The starting design is a 121-residue nanobody that lies across strands and loops of its target, a ubiquitin 3 binding protein But2 C-terminal domain-containing protein from Pleosporales. All structures and binding outcomes here are computed, and experiments might show something different.

Target: MRALTLLAVLFGASSTATLIHTEFPHLLIALKQSQPDTHFDTQFDATVSYFNATGLSKHVEISFDVPDNEAAICRLNFLINTSPQKNAPYSLSGMPPYALNISRLQPTINKDTDTWNSRPNVTDYMATYLLTQAGSVSTAFSKWFPCPKGQIAQFLLLPADEERDFEYYWFELDYPKQDGGPHGVVLEMHT

Starting nanobody: EVQLVESGGGLVQPGGSLTLSCAASGFTDDSIVDAWYRQAPGKKRELVAGISSRGASRYMDSVKGRFTISRDNAKNSVYLQMNSLRAEDTAVYYCARHTFYTIDGIFEIHWGQGTLVTVSS

Computed backbone of the complex, before any changes:
Amino acid sequence: MRALTLLAVLFGASSTATLIHTEFPHLLIALKQSQPDTHFDTQFDATVSYFNATGLSKHVEISFDVPDNEAAICRLNFLINTSPQKNAPYSLSGMPPYALNISRLQPTINKDTDTWNSRPNVTDYMATYLLTQAGSVSTAFSKWFPCPKGQIAQFLLLPADEERDFEYYWFELDYPKQDGGPHGVVLEMHT
Amino acid sequence: EVQLVESGGGLVQPGGSLTLSCAASGFTDDSIVDAWYRQAPGKKRELVAGISSRGASRYMDSVKGRFTISRDNAKNSVYLQMNSLRAEDTAVYYCARHTFYTIDGIFEIHWGQGTLVTVSS
Repeated sequence: MRALTLLAVLFGASSTATLIHTEFPHLLIALKQSQPDTHFDTQFDATVSYFNATGLSKHVEISFDVPDNEAAICRLNFLINTSPQKNAPYSLSGMPPYALNISRLQPTINKDTDTWNSRPNVTDYMATYLLTQAGSVSTAFSKWFPCPKGQIAQFLLLPADEERDFEYYWFELDYPKQDGGPHGVVLEMHT
Repeated sequence: EVQLVESGGGLVQPGGSLTLSCAASGFTDDSIVDAWYRQAPGKKRELVAGISSRGASRYMDSVKGRFTISRDNAKNSVYLQMNSLRAEDTAVYYCARHTFYTIDGIFEIHWGQGTLVTVSS
């Protein structure tokens, strides 16, 4: 039994994936259960919600145009920019704990026709994020996956459960780190 | 009756500039987001730029650095400053306003009728 095998595992599994690029959504498309056959054009803002009194949800389809760069491994992230100077738009309501999920979609989003009833199939569970009223975000789970470089990558944002009232609204912002960083959902690309 | 009226379209040479205006009237709910979309001949409508009620703005990559969205709350108006125009910017430009309509929690999007921008030598 050699220490080299343990070092290879440590370097390969746990070390220093270096963030080299943050990609922002090309599409944010609302799916509304209250209007299940209505198509909504892509927007820069989005809402994810479940209202227990009606049993109705809002989901968001997300599409990234993934650049071809040196990255090898990717993950999603969900961020709230709390910089007072930027005053990034968001609101959070419902019953804590506040949680949203991200699932992977077959890459067949139709930006012109998709509705609540006509959406791509979910293929994988990717992440769960916990939010607070103070604007903090913690990661309960986030899957690393090979970067789909030069392709599209598509996901669905939805409430983590259908048991408690939940609503999170945000306007997606691509701010650099000196401005408090991104606001919303991103694809992180790491070496 | 809610209304969005675009103006400022016209014919311009490549490299030129135009300012589009969108005047809003009749809204009882506050705007959440105002946006510009465009539809080129033979193509589907596409998002161009958006601005939140708090003044944060975002642009699609094809126009970033060339276009600027702004709003004037006192005039209830939204603007799109378009610089360094290219032939591929030729389209009908539409103003859209997103409001929250509290009856049944339905989120509403309101559209103007459009203003034509032609970029041609």

Numbering is sequential along each chain, without an antibody scheme. In CDR2, Arg58 lies against target Phe44, Phe171 and Glu172 and hydrogen-bonds to the backbone of target Pro25, while Arg54 meets the target's Asn87–Pro89 loop. CDR1 covers target Asp45, Tyr169 and Phe171, and CDR3 reaches target Lys32 and Gln43. Framework residues Arg45 and Lys64 form salt bridges with target Asp41 and Asp174, respectively. This design begins as the current lead.

Trial 1. Does mutating the nanobody's serine 57 to tyrosine and histidine 98 to tyrosine improve, impair or maintain binding?

Result: It is predicted to impair binding greatly. Binder His98 hydrogen-bonds to target Gln43, whereas Tyr98 rests on target Phe44 and Phe171. The nanobody shifts and gives up packing on target Asp41, Asp45 and Tyr169, perhaps to accommodate the larger rings.

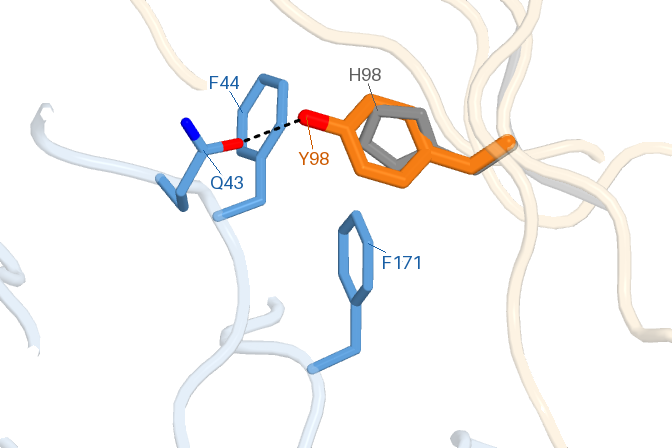
Histidine 98 to tyrosine near target Gln43, Phe44 and Phe171, overlaid in the new pose, with the old side chain gray, the new orange and target residues blue. Here and below, any dashes link polar atoms that lie close in one sampled model; the text goes by what most predictions agree on, which may be fewer bonds.

Trial 2. Is a variant with arginine 54 to asparagine and arginine 58 to leucine worse at binding than the current lead?

Result: Yes, far worse by prediction, with no reliable pose. The shorter side chains probably cannot preserve the arginines' hydrogen bonds to target Asn87, Ala88 and Pro25.

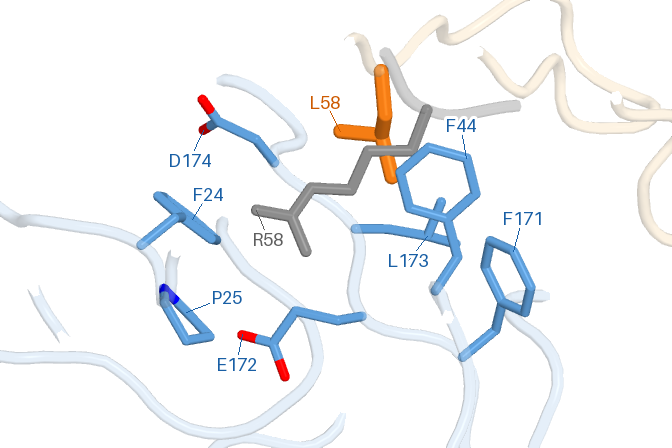
Arginine 58 to leucine near target Pro25, Phe44 and Phe171.

Trial 3. How does a variant with arginine 58 to leucine and glycine 105 to glutamine fare against the target?

Result: It fares much worse in the model, which cannot place it with confidence. Binder Gly105 only grazes target Lys58, so suspicion falls on losing the well-connected binder Arg58 again.

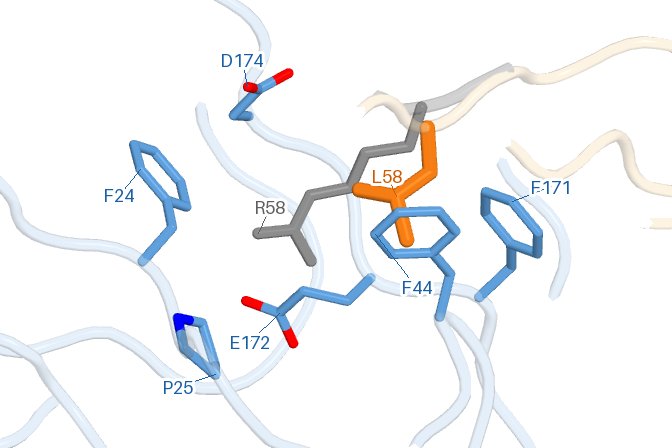
Arginine 58 to leucine, overlaid on the lead's pose beside target Pro25, Phe44 and Glu172.

Trial 4. Would isoleucine 51 to valine with phenylalanine 107 to valine be a step backward?

Result: Yes, predicted binding worsens. Either residue at binder position 51 just brushes target Phe171. Binder Phe107 holds target Lys32 through packing and a backbone hydrogen bond, while Val107 sits on target Tyr169 instead, making this exchange the likelier cause.

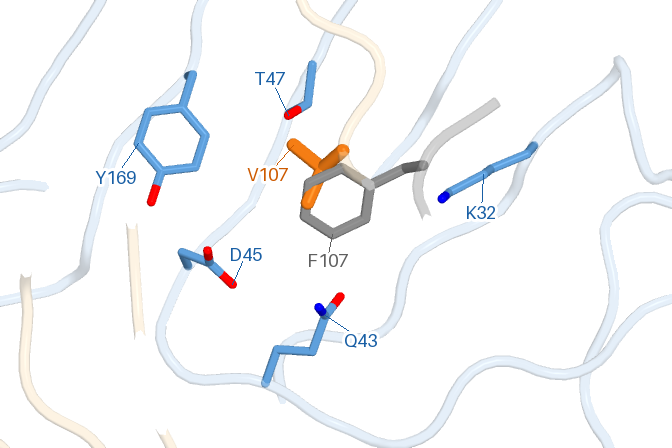
Phenylalanine 107 to valine near target Lys32 and Tyr169.

Trial 5. How would you describe the impact of alanine 56 to lysine with arginine 58 to aspartate?

Result: Strongly negative, the prediction suggests, and no dependable pose emerges. Binder Ala56 fits against target Pro89 and Leu173, a nonpolar spot that may not suit lysine. Aspartate would put a short, negative side chain near target Glu172.

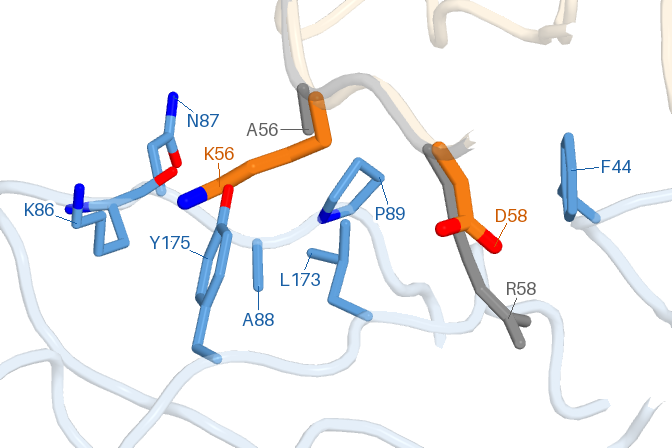
Alanine 56 to lysine and arginine 58 to aspartate, overlaid on the lead's pose near target Phe44, Pro89 and Leu173.

Trial 6. Would you regret ordering arginine 54 to glutamine with arginine 58 to proline?

Result: Probably; computed binding gets far worse, and the placement is uncertain. Proline lacks arginine's reach toward target Pro25 and may also distort the nanobody's backbone.

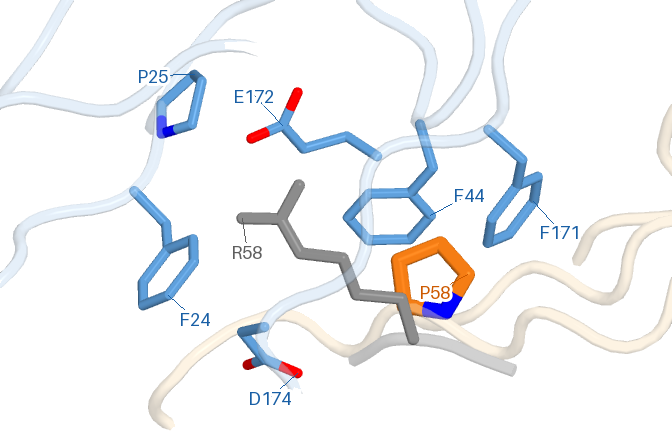
Arginine 58 to proline, overlaid on the lead's pose near target Pro25, Phe44 and Phe171.

Trial 7. Do isoleucine 51 to phenylalanine and serine 57 to leucine improve, impair or maintain binding?

Result: They are expected to impair it severely, leaving no trustworthy pose. Both original residues only skim the target near its Phe171, so their contacts do not explain the loss. Added bulk might reshape CDR2.

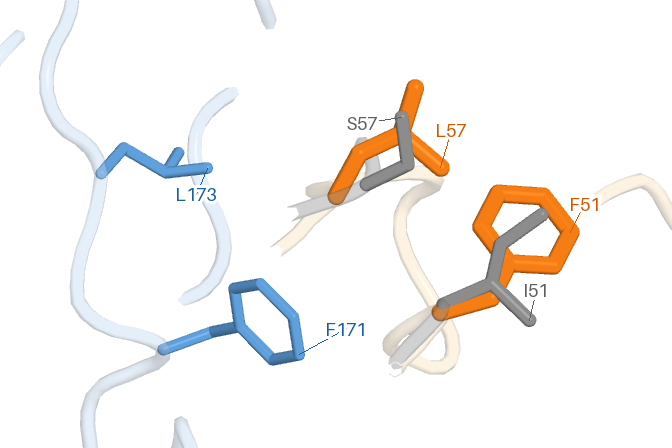
Isoleucine 51 to phenylalanine and serine 57 to leucine, overlaid on the lead's pose near target Phe171 and Leu173.

Trial 8. Is a variant with isoleucine 32 to leucine and phenylalanine 100 to tyrosine worse at binding than the current lead?

Result: No, it is predicted to be better, and both mutations carry forward in the new lead. Binder Leu32 touches target Tyr169 more lightly than Ile32 does, and position 100 has no lasting contact either way. Binder Arg58 gains packing on target Leu173, but the mutated residues' own contacts offer no clear explanation.

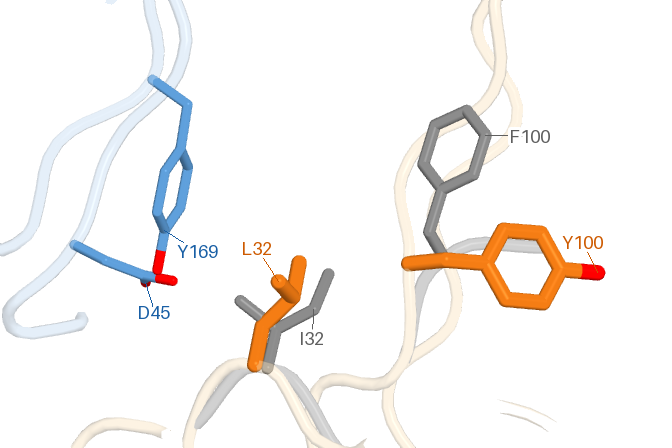
Isoleucine 32 to leucine and phenylalanine 100 to tyrosine, with target Asp45 and Tyr169.

Trial 9. How does a variant with glycine 50 to methionine and arginine 58 to lysine fare?

Result: It fares far worse computationally and finds no convincing pose. Lysine keeps the charge but lacks arginine's flat guanidinium group, which may suit target Phe44 and Phe171. Methionine could also crowd those rings, which binder Gly50 already brushes.

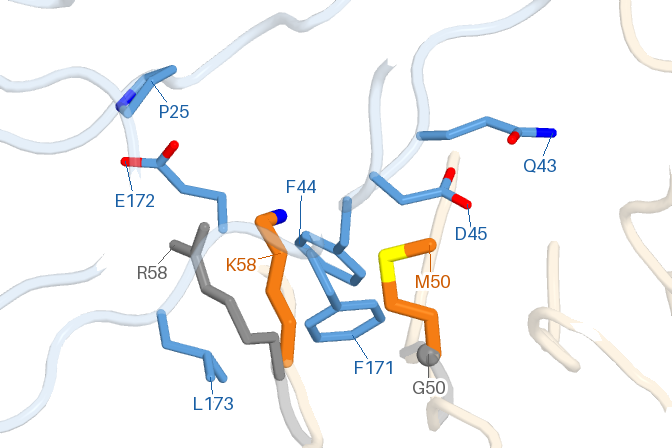
Glycine 50 to methionine and arginine 58 to lysine, overlaid on the lead's pose near target Phe44 and Phe171.

Trial 10. Would serine 52 to methionine with arginine 58 to valine be a step backward?

Result: Yes, modelled binding worsens sharply, and the nanobody docks differently. Its Met52 lies on target Phe24 and Glu172 through Asp174, and its Val58 on target His26 and Phe44. Both positions abandon target Phe171, and the new contacts apparently cannot compensate.

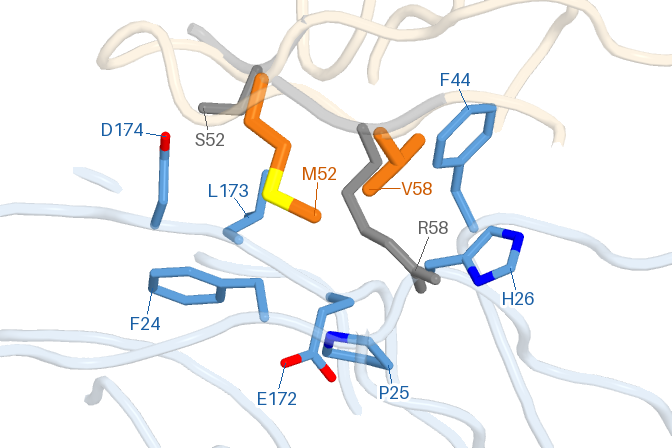
Serine 52 to methionine and arginine 58 to valine, overlaid in the new pose near target Phe24, His26, Phe44 and Leu173.

Trial 11. What is the impact of arginine 54 to tryptophan with arginine 58 to tyrosine?

Result: Very negative, by prediction, with the pose unresolved. Aromatic rings offer packing surface, but probably cannot copy the flexible arginines' fit against the target's Asn87 loop and its Phe44 and Phe171.

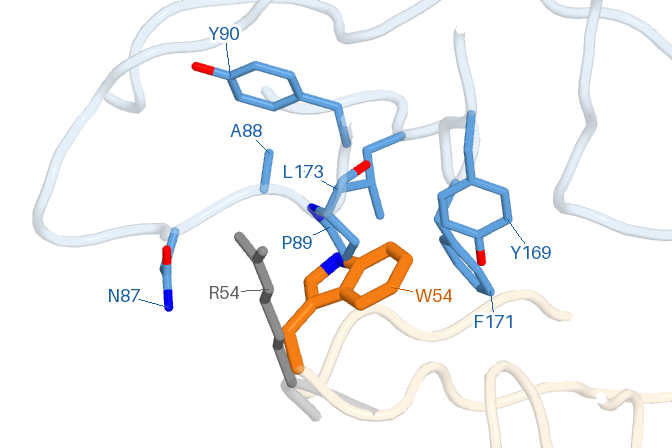
Arginine 54 to tryptophan, overlaid on the lead's pose near target Asn87, Ala88 and Pro89.

Trial 12. Would you regret ordering aspartate 30 to arginine with histidine 98 to arginine?

Result: No, predicted binding improves, and both mutations join the current lead. Before the change, binder His98 hydrogen-bonds to target Gln43 and Asp45. Arg98 packs against that glutamine and forms a salt bridge with the aspartate. This charge pairing plausibly helps, although binder position 30, without steady contact before or after, may also contribute.

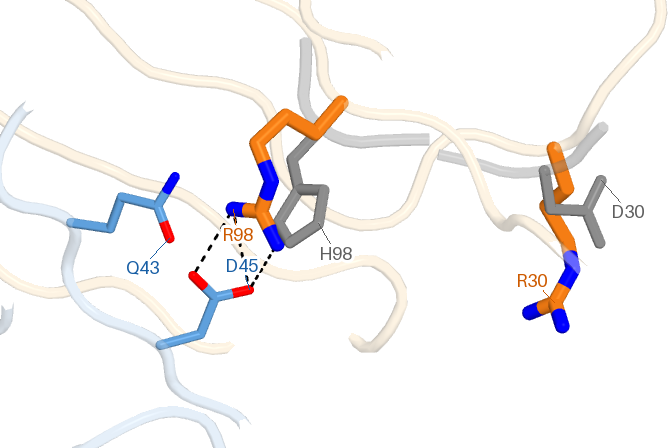
Aspartate 30 to arginine and histidine 98 to arginine, with target Gln43 and Asp45.

Trial 13. Do valine 33 to methionine and serine 52 to threonine improve, impair or maintain binding?

Result: They impair it heavily in the model. Binder position 33 keeps target Phe171 but loses target Asp45, while position 52 adds target Pro89 and Leu173. The pose shifts, perhaps from the extra bulk. Despite new hydrogen bonds elsewhere, binder Tyr37 and Arg45 lose their hold on the target's Asp41–Thr42 segment.

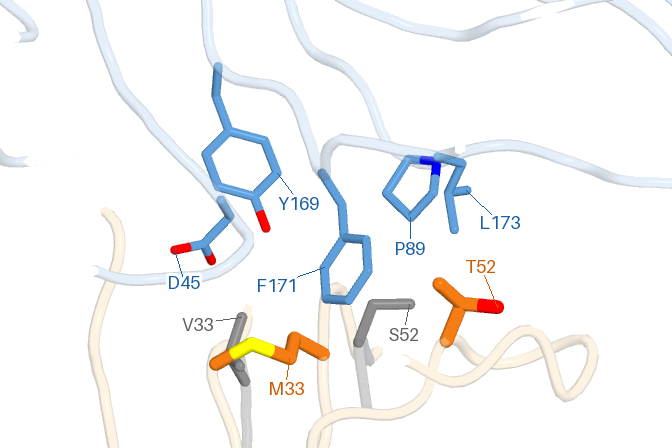
Valine 33 to methionine and serine 52 to threonine near target Asp45, Pro89 and Phe171.

Trial 14. Is a variant with leucine 32 to phenylalanine and arginine 98 to tyrosine worse at binding than the current lead?

Result: Yes, it is computed to be much worse and cannot be placed reliably. Tyrosine cannot keep the salt bridge to target Asp45, and phenylalanine may crowd target Tyr169.

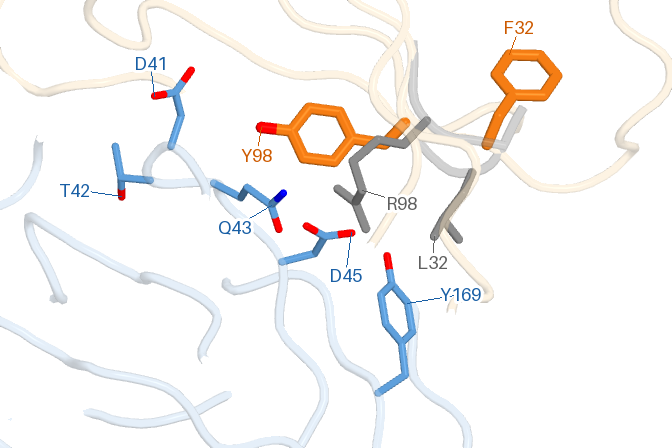
Leucine 32 to phenylalanine and arginine 98 to tyrosine, overlaid on the lead's pose near target Gln43, Asp45 and Tyr169.

Trial 15. How does a variant with glycine 50 to methionine and arginine 58 to tyrosine fare?

Result: It is predicted to fare far worse, with no settled pose. Both mutations put bulky groups beside target Phe44 and Phe171, where room may be scarce, and the arginine that bonds to target Pro25 is gone.

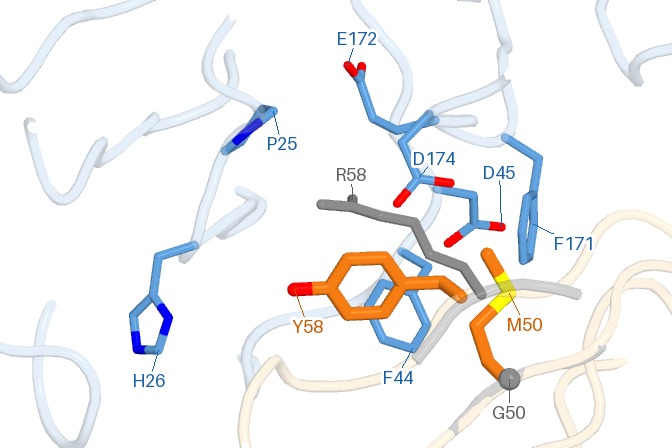
Glycine 50 to methionine and arginine 58 to tyrosine, overlaid on the lead's pose near target Pro25, Phe44 and Phe171.

Trial 16. Would arginine 54 to proline with tyrosine 59 to phenylalanine be a step backward?

Result: No, predicted binding roughly stands still, and the current lead stays. Binder Pro54 keeps contact with target Pro89 but loses the hydrogen bonds to target Asn87 and Ala88. Either ring at position 59 merely grazes target Phe44. Those hydrogen bonds thus seem dispensable, pointing to binder Arg58 as the costlier loss when both arginines change.

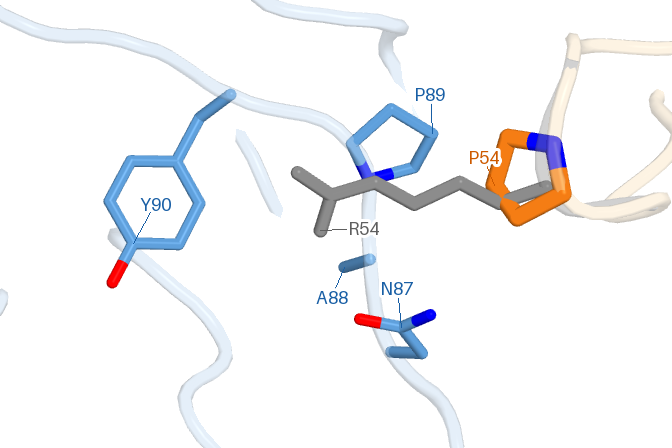
Arginine 54 to proline near target Asn87, Ala88 and Pro89.

The design with the best predicted binding comes from trial 12, and its interface is modelled with confidence. It carries aspartate 30 to arginine, isoleucine 32 to leucine, histidine 98 to arginine and phenylalanine 100 to tyrosine.

Final nanobody: EVQLVESGGGLVQPGGSLTLSCAASGFTDRSLVDAWYRQAPGKKRELVAGISSRGASRYMDSVKGRFTISRDNAKNSVYLQMNSLRAEDTAVYYCARRTYYTIDGIFEIHWGQGTLVTVSS

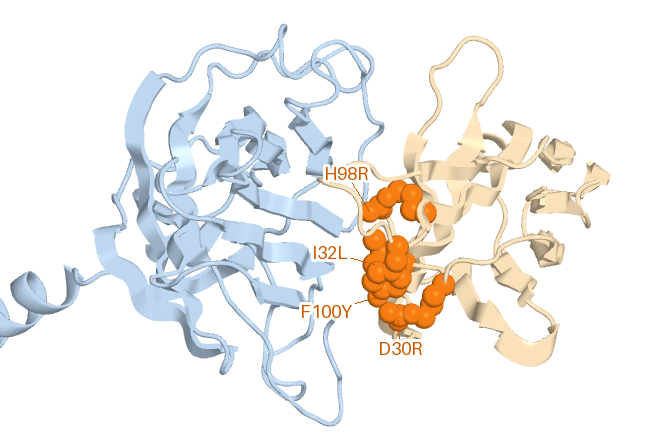
The whole final complex, with the target pale blue, the binder pale orange and side chains that differ from the start as orange spheres.

Against this target, the predictions favor arginine at binder position 58, lying across target Phe44 and Phe171 and reaching the backbone of target Pro25. Every variant replacing it fares far worse, even with lysine, though each carries a second mutation. They also favor arginine at 98 facing target Asp45, tested together with binder Arg30, and an aliphatic residue at 32 beside target Tyr169. Framework Tyr37, Arg45, Leu47, Met60 and Lys64 supply further packing and salt bridges, although none is tested by mutation. Position 54 can apparently do without its hydrogen bonds.

The paired mutations argue against enlarging binder positions 33, 50 to 52, 56 and 57, placing tyrosine at 98, or shrinking Phe107. The predictions favor compact side chains around target Phe171, which seem to let the loops and framework engage together.